How do you grip a small helical surface where greasy side chains sit right beside a histidine, a lysine and exposed backbone? A binder has to cover the hydrophobic part, yet any polar group it buries gives up water and needs a partner in return. That is the problem posed by our target, a DNA-binding helix-turn-helix (HTH) domain-containing protein from Gammaproteobacteria.

Here is the target's sequence: MNQRLRSAAGHASGSAGDQASVLRSLDEVAAVHIQQVLDHTQGHKGQACEILGISRPALDRKIEKYQLRVMKR

And here is our starting design, a minibinder of 92 residues: MEEEKSSSKREELKQIIEIVLKALSEDPERIDPDDLKILIQIIIDAVKEAGGDGSIIEALQKLFDEVGDLGGDEKEPAIKKLKEILEELLKS

The two are predicted to dock like this:
Amino acid sequence: MNQRLRSAAGHASGSAGDQASVLRSLDEVAAVHIQQVLDHTQGHKGQACEILGISRPALDRKIEKYQLRVMKR
Amino acid sequence: MEEEKSSSKREELKQIIEIVLKALSEDPERIDPDDLKILIQIIIDAVKEAGGDGSIIEALQKLFDEVGDLGGDEKEPAIKKLKEILEELLKS
């Protein structure tokens, strides 16, 4: 009868439990917006950069950070 | 049941404003100019969806352009202006 926190031991902080309500909310709002722009341009990153007003390297970094879907072909 | 979308879009605008204001107050040094541009665009879209005033949208668009022109050294004034605009929106 060893019911220790064996499932929670791997990730007790859950990355989401602390100040995450602010940072996650900001990340969620940003991720949704960038995803909508990527969907609108049908995955055309160049057009998405123009709409967002950011550089291509910045867009690529945010796509990776938020694991966004690029509608690709 | 209620005023349909107008109340819902207003609620979403307020939630977005509060999220952005909190981030600008708590961690302004972590918000780079690209992030600031994205946040301004999000606010513009939310104001448009809530039926907001065109003069506020114009002020936000001007601020968006200024962030791109000034580079990183002047983001502090842009953050201050953005906070002032958002605080006005919350009052209405």

Nothing here is measured in a lab: every structure and every outcome is a model's prediction.

At the outset, the binder's first helix lays Ile19 and Ala23 against the target's Leu26. Its second helix supplies Ile38, Leu39 and Ile42 for packing, while Asp35 forms a salt bridge with the target's Lys62 and Gln41 hydrogen bonds to the target's His33. Each round makes its mutations on the best design so far, which I'll call the current lead.

Round one makes three mutations in the second helix: isoleucine 38 to valine, glutamine 41 to alanine and isoleucine 42 to valine. The variant comes out behind in the prediction. Residue 38 shifts from the target's Ile54 and Lys62 to Ala30, His33 and Ile34, while residue 42 keeps its partners. Ala41 cannot make glutamine's hydrogen bonds to His33 and the backbone of the target's Ile51, and the binder's Lys37 loses its bond to the backbone of the target's Gly53. Those losses may matter, but we can't blame any single mutation.

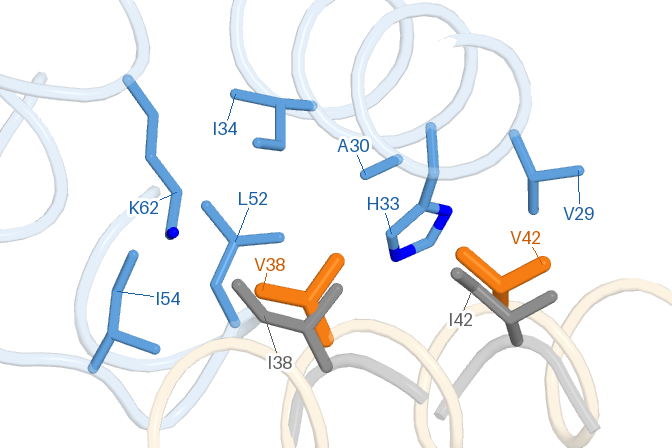
Isoleucines 38 and 42 to valine, with old side chains in gray, new ones in orange, and target residues including Val29, His33 and Ile54 in blue. Each close-up shows one of several predicted models, with close polar atoms joined by dashes; some don't hold up in repeat predictions, and the text doesn't count them.

Round two changes glutamine 41 to leucine, and it underperforms in silico. Leucine still rests against the target's Leu52, but the hydrogen bonds to His33 and Ile51 are gone, and the binder's Lys22 leaves the target's Val22. Hydrocarbon of similar size seems a poor substitute for an amide among these polar groups.

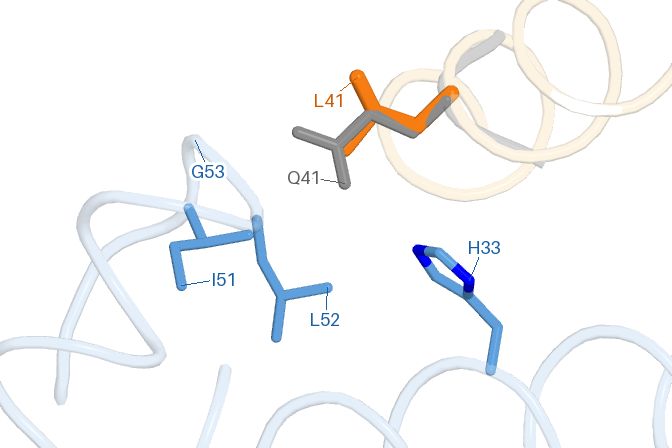
Glutamine 41 to leucine, beside the target's His33, Ile51, Leu52 and Gly53.

In round three we take alanine 23 to phenylalanine, in the first helix. By the model, this design is less likely to bind. The ring keeps alanine's contact with the target's Leu26 and also reaches its Leu23, so the contacts don't explain the setback. Touching more of the target is no guarantee of a better fit.

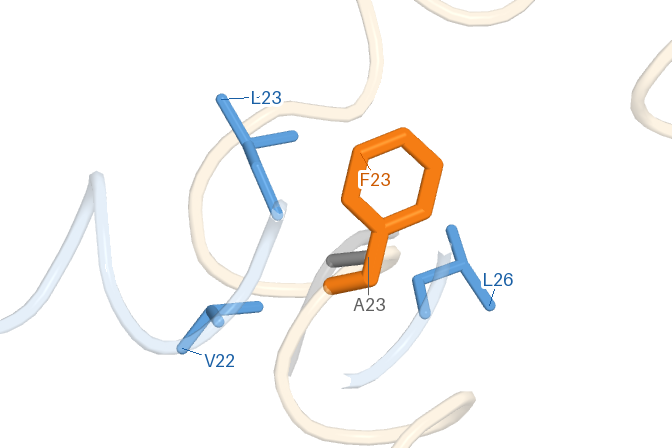
Alanine 23 to phenylalanine, with the target's Val22, Leu23 and Leu26.

Round four, isoleucine 42 to alanine, comes out ahead in the prediction. Isoleucine lies against the target's Val29 and His33, whereas alanine touches only His33. But look at its neighbors: the binder's Ile38 gains the target's Ala30 and His33, and Leu39 picks up Val29. My reading is that removing bulk lets the second helix settle more snugly. This becomes the current lead.

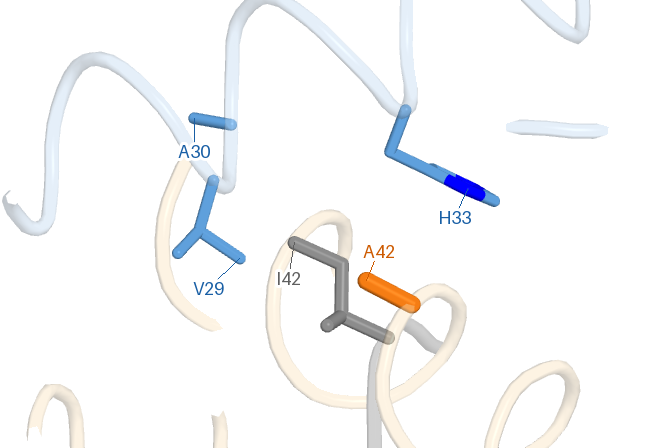
Isoleucine 42 to alanine, facing the target's Val29, Ala30 and His33.

Round five turns glutamine 41 to phenylalanine, and the prediction puts it far behind the current lead. Glutamine leans on the target's His33 and hydrogen bonds to both it and the Ile51 backbone; the ring merely rests on Ile51. As with leucine, losing the polar group probably hurts, and extra bulk may add to the cost.

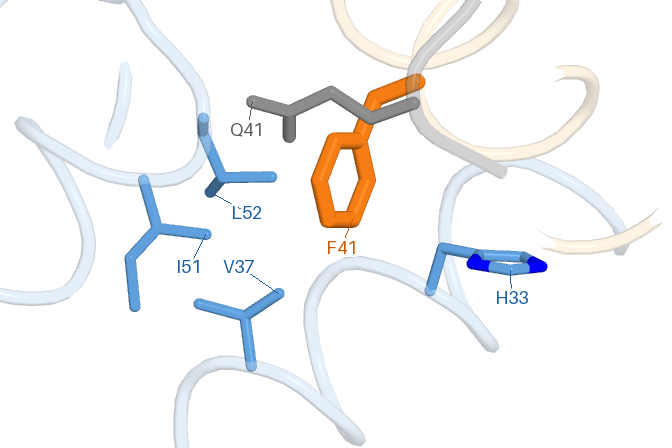
Glutamine 41 to phenylalanine, among the target's His33, Val37, Ile51 and Leu52.

For round six, the mutation is isoleucine 19 to valine, which comes out about level in silico. This first-helix residue keeps the target's Ser25 and Val29 and trades Leu26 for Leu23. Apparently it can spare a carbon. The current lead keeps its isoleucine.

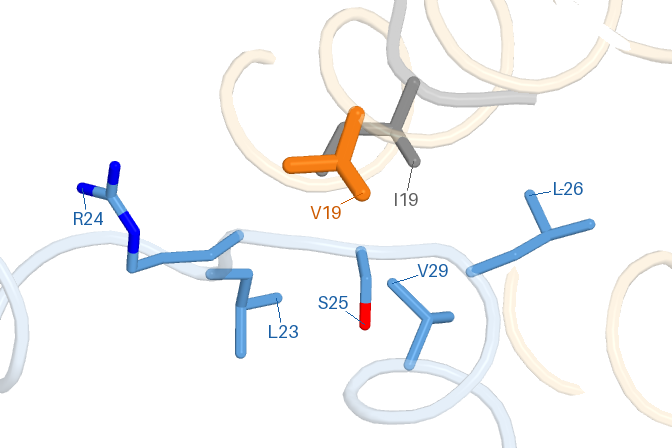
Isoleucine 19 to valine, near the target's Leu23, Ser25, Leu26 and Val29.

Round seven combines isoleucine 31 to leucine, lysine 37 to valine and isoleucine 38 to methionine. The model finds the result far less likely to bind. In the current lead, the loop residue Ile31 covers the target's Leu26, Lys37 bonds to the Gly53 backbone, and Ile38 nestles among the target's Ala30, His33, Ile34 and Lys62. The variant can't be placed reliably on the target, so we have no new contacts to compare. Valine cannot make lysine's side-chain hydrogen bond, but any of the three could be responsible.

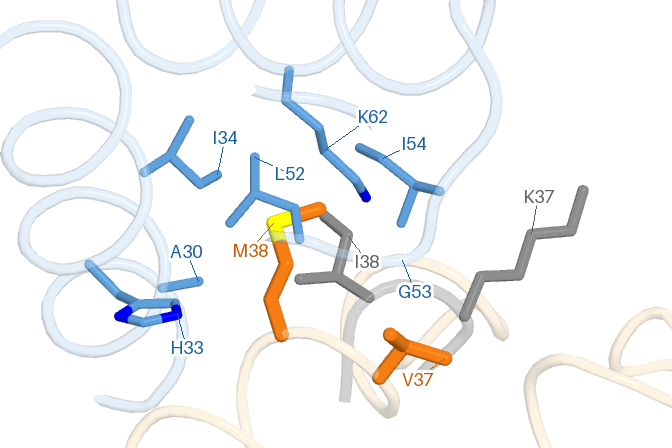
Isoleucine 38 to methionine and lysine 37 to valine, with target residues including His33, Ile34, Gly53 and Lys62.

In round eight, aspartate 34 to phenylalanine underperforms in silico. Sitting early in the second helix, the ring keeps aspartate's contact with the target's Ile54 and adds Ala58, but the binder's Ile38 comes away from the target's Lys62. Perhaps the larger side chain wins its contact at a neighbor's expense.

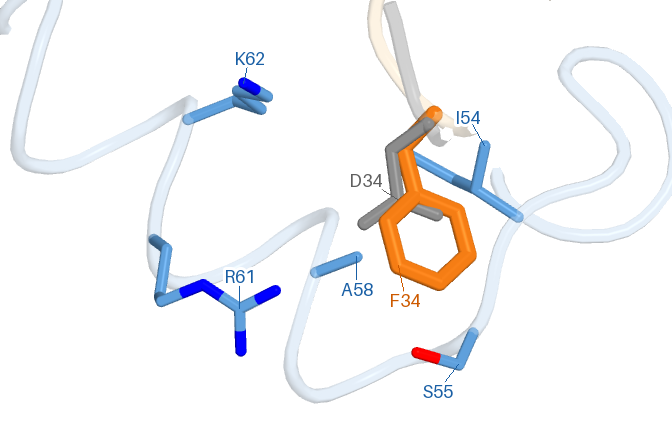
Aspartate 34 to phenylalanine, alongside the target's Ile54, Ala58, Arg61 and Lys62.

Round nine takes alanine 23 to isoleucine and lands far behind in the prediction. Alanine sits against the target's Leu26; with isoleucine, the model finds no dependable arrangement of the complex. Taken with the phenylalanine result, this suggests limited room, where branching close to the backbone may be especially awkward.

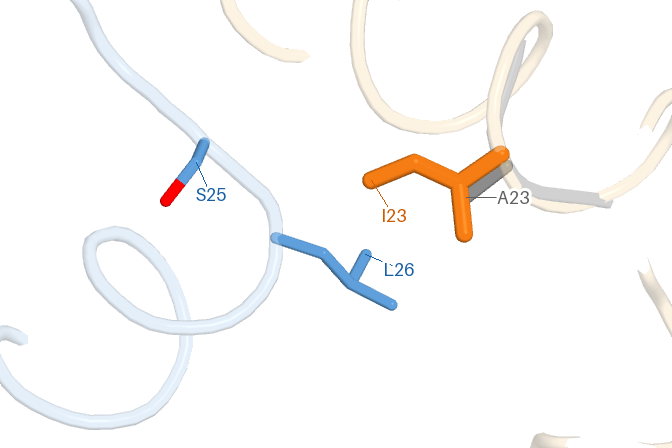
Alanine 23 to isoleucine, with the variant laid onto the earlier design's pose beside the target's Ser25 and Leu26.

Round ten changes glutamine 41 to serine, and it outperforms the current lead in silico. Serine gives up the bond to the target's Ile51 but still touches His33 and hydrogen bonds to it. The backbone of the binder's Ala42 now bonds to His33 too, and Ile38 exchanges His33 for the target's Ile54. A short polar side chain plausibly lets the histidine approach the helix while still offering it a partner. We carry Ser41 forward with Ala42.

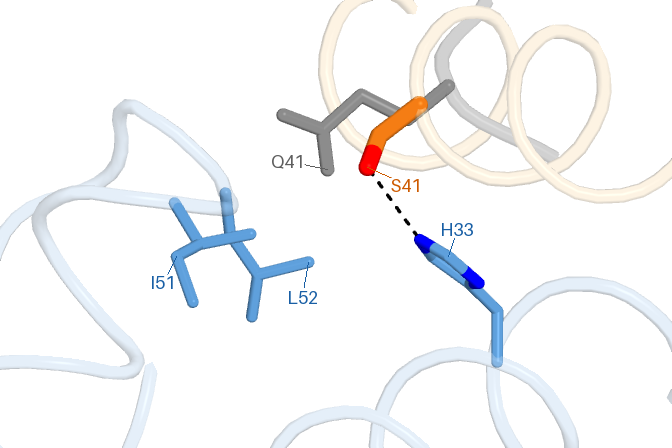
Glutamine 41 to serine, next to the target's His33, Ile51 and Leu52.

With round eleven, isoleucine 38 to glutamate, binding becomes far less likely, by the model. Glutamate keeps the target's Ala30 and Ile34, loses Ile54 and Lys62, and hydrogen bonds to His33. The binder's Asp45 also bonds to His33, while Ser41 abandons it for the Ile51 backbone and Leu39 loses the target's Val29. The new hydrogen bonds probably cannot repay the cost of putting a charge in a largely hydrophobic spot.

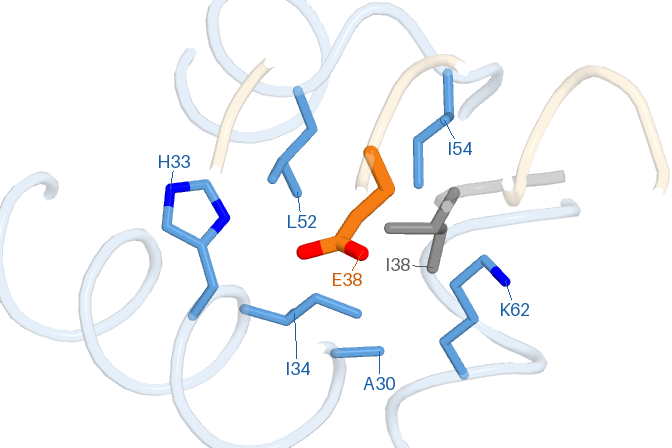
Isoleucine 38 to glutamate, amid the target's Ala30, His33, Ile34, Ile54 and Lys62.

Round twelve brings aspartate 32 to serine, alanine 42 to glycine and aspartate 45 to glutamate. Together they come out ahead in the prediction. Residue 32, in a loop, has no lasting contact with the target in either form. Gly42 keeps the backbone hydrogen bond to the target's His33 without alanine's packing, and Glu45 only grazes that histidine where aspartate lay against it. Less crowding around His33 is one possible reason, though no mutation is tested alone. All three enter the current lead.

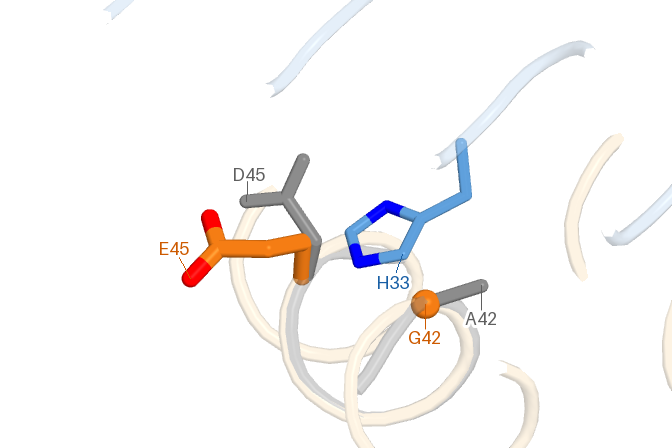
Alanine 42 to glycine and aspartate 45 to glutamate at the target's His33, with the old binder laid onto the new pose.

Round thirteen, glutamate 3 to leucine, leaves the prediction essentially unchanged. Neither side chain engages the target from this end of the first helix, which likely explains the indifference. Glu3 stays.

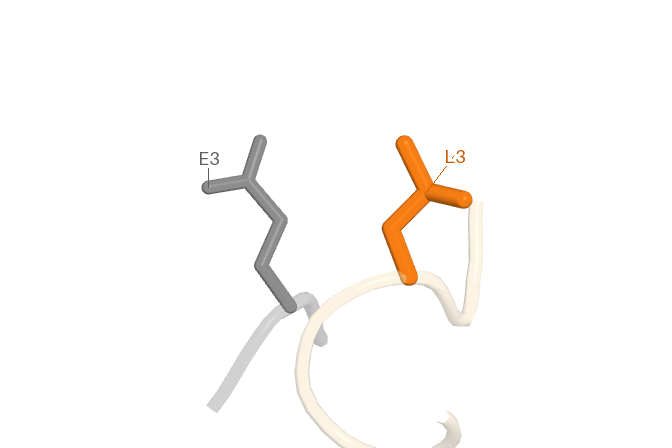
Glutamate 3 to leucine, with no target residue near enough to draw.

Round fourteen takes alanine 23 to glycine and roughly ties with the current lead in silico. Contact with the target's Leu26 fades to a light brush, so alanine's methyl group seems to contribute little. This position apparently accepts shrinking more readily than growth. We keep the alanine.

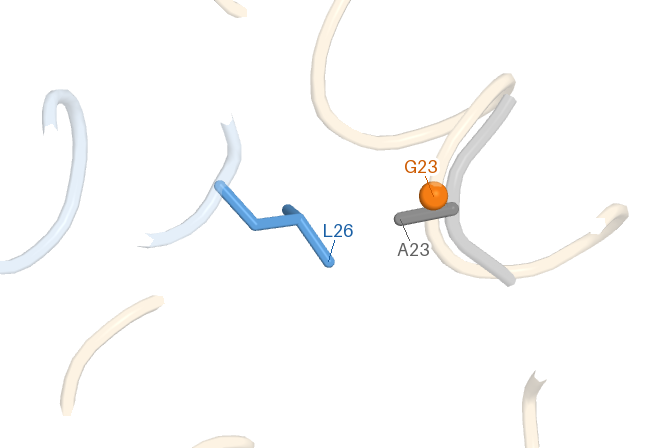
Alanine 23 to glycine, opposite the target's Leu26.

Round fifteen joins valine 20 to leucine, leucine 39 to isoleucine and glycine 42 to lysine. This combination underperforms in silico. Where Val20 sits against the target's Leu26, Leu20 only skims Leu26 and Val29. Residue 39 holds Leu26 but loses Val29, and the binder's Ile19 loses Val29 too. Lys42 keeps the backbone bond to the target's His33 and adds packing there, while Ser41 gains a bond to the Ile51 backbone. Looser hydrophobic packing may outweigh those gains, but we can't separate the mutations.

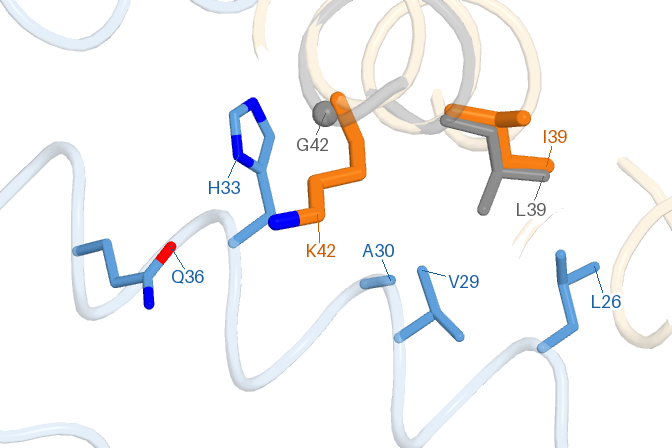
Leucine 39 to isoleucine and glycine 42 to lysine, with target residues including Leu26, Val29 and His33.

Round sixteen changes serine 8 to aspartate, isoleucine 16 to tyrosine and glutamate 45 to serine, and the prediction puts it behind. Residue 8 has no steady partner before or after, and residue 45 still just brushes the target's His33. In the first helix, Tyr16 makes fuller contact with the target's Val29 than isoleucine does. These contacts leave the decline unexplained.

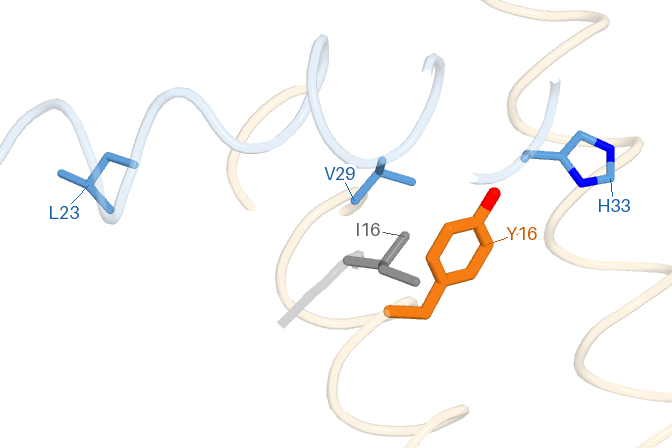
Isoleucine 16 to tyrosine, near the target's Leu23, Val29 and His33.

So the best design overall is the one from round twelve, which differs from the start by Ser32, Ser41, Gly42 and Glu45. It comes out far ahead of the starting design in the prediction, and the model is confident in its interface.

Here is its sequence: MEEEKSSSKREELKQIIEIVLKALSEDPERISPDDLKILISGIIEAVKEAGGDGSIIEALQKLFDEVGDLGGDEKEPAIKKLKEILEELLKS

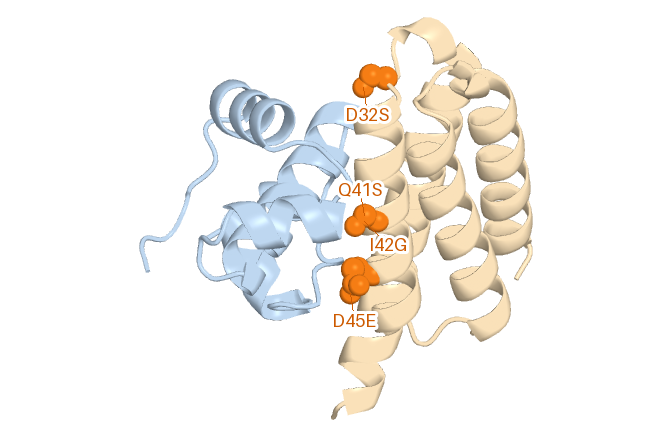
The whole final complex, with the target in pale blue, the binder in pale orange and the side chains that differ from the start as orange spheres.

What, then, does this target want? The predictions favor hydrophobic cover for its Leu26 and Val29, shared among the binder's Ile19, Val20, Ala23, Ile31 and Leu39, with position 23 kept small. They favor isoleucine at 38, set among the target's Ala30, Ile34, Ile54 and Lys62. Around that center, the binder's Asp34 touches Ile54, Asp35 pairs with Lys62, Lys37 bonds to the Gly53 backbone, and Phe64 in the third helix covers Leu52 and Gly53, though of these binder positions only 34 is tested alone.

At the target's His33, the predictions favor space and hydrogen bonding: a short polar serine at binder position 41, and a tiny residue at 42 whose backbone can meet the histidine. They disfavor bulk at 23, phenylalanine at 34, a negative charge at 38 and hydrophobic side chains at 41, even when such a mutation brings a new contact.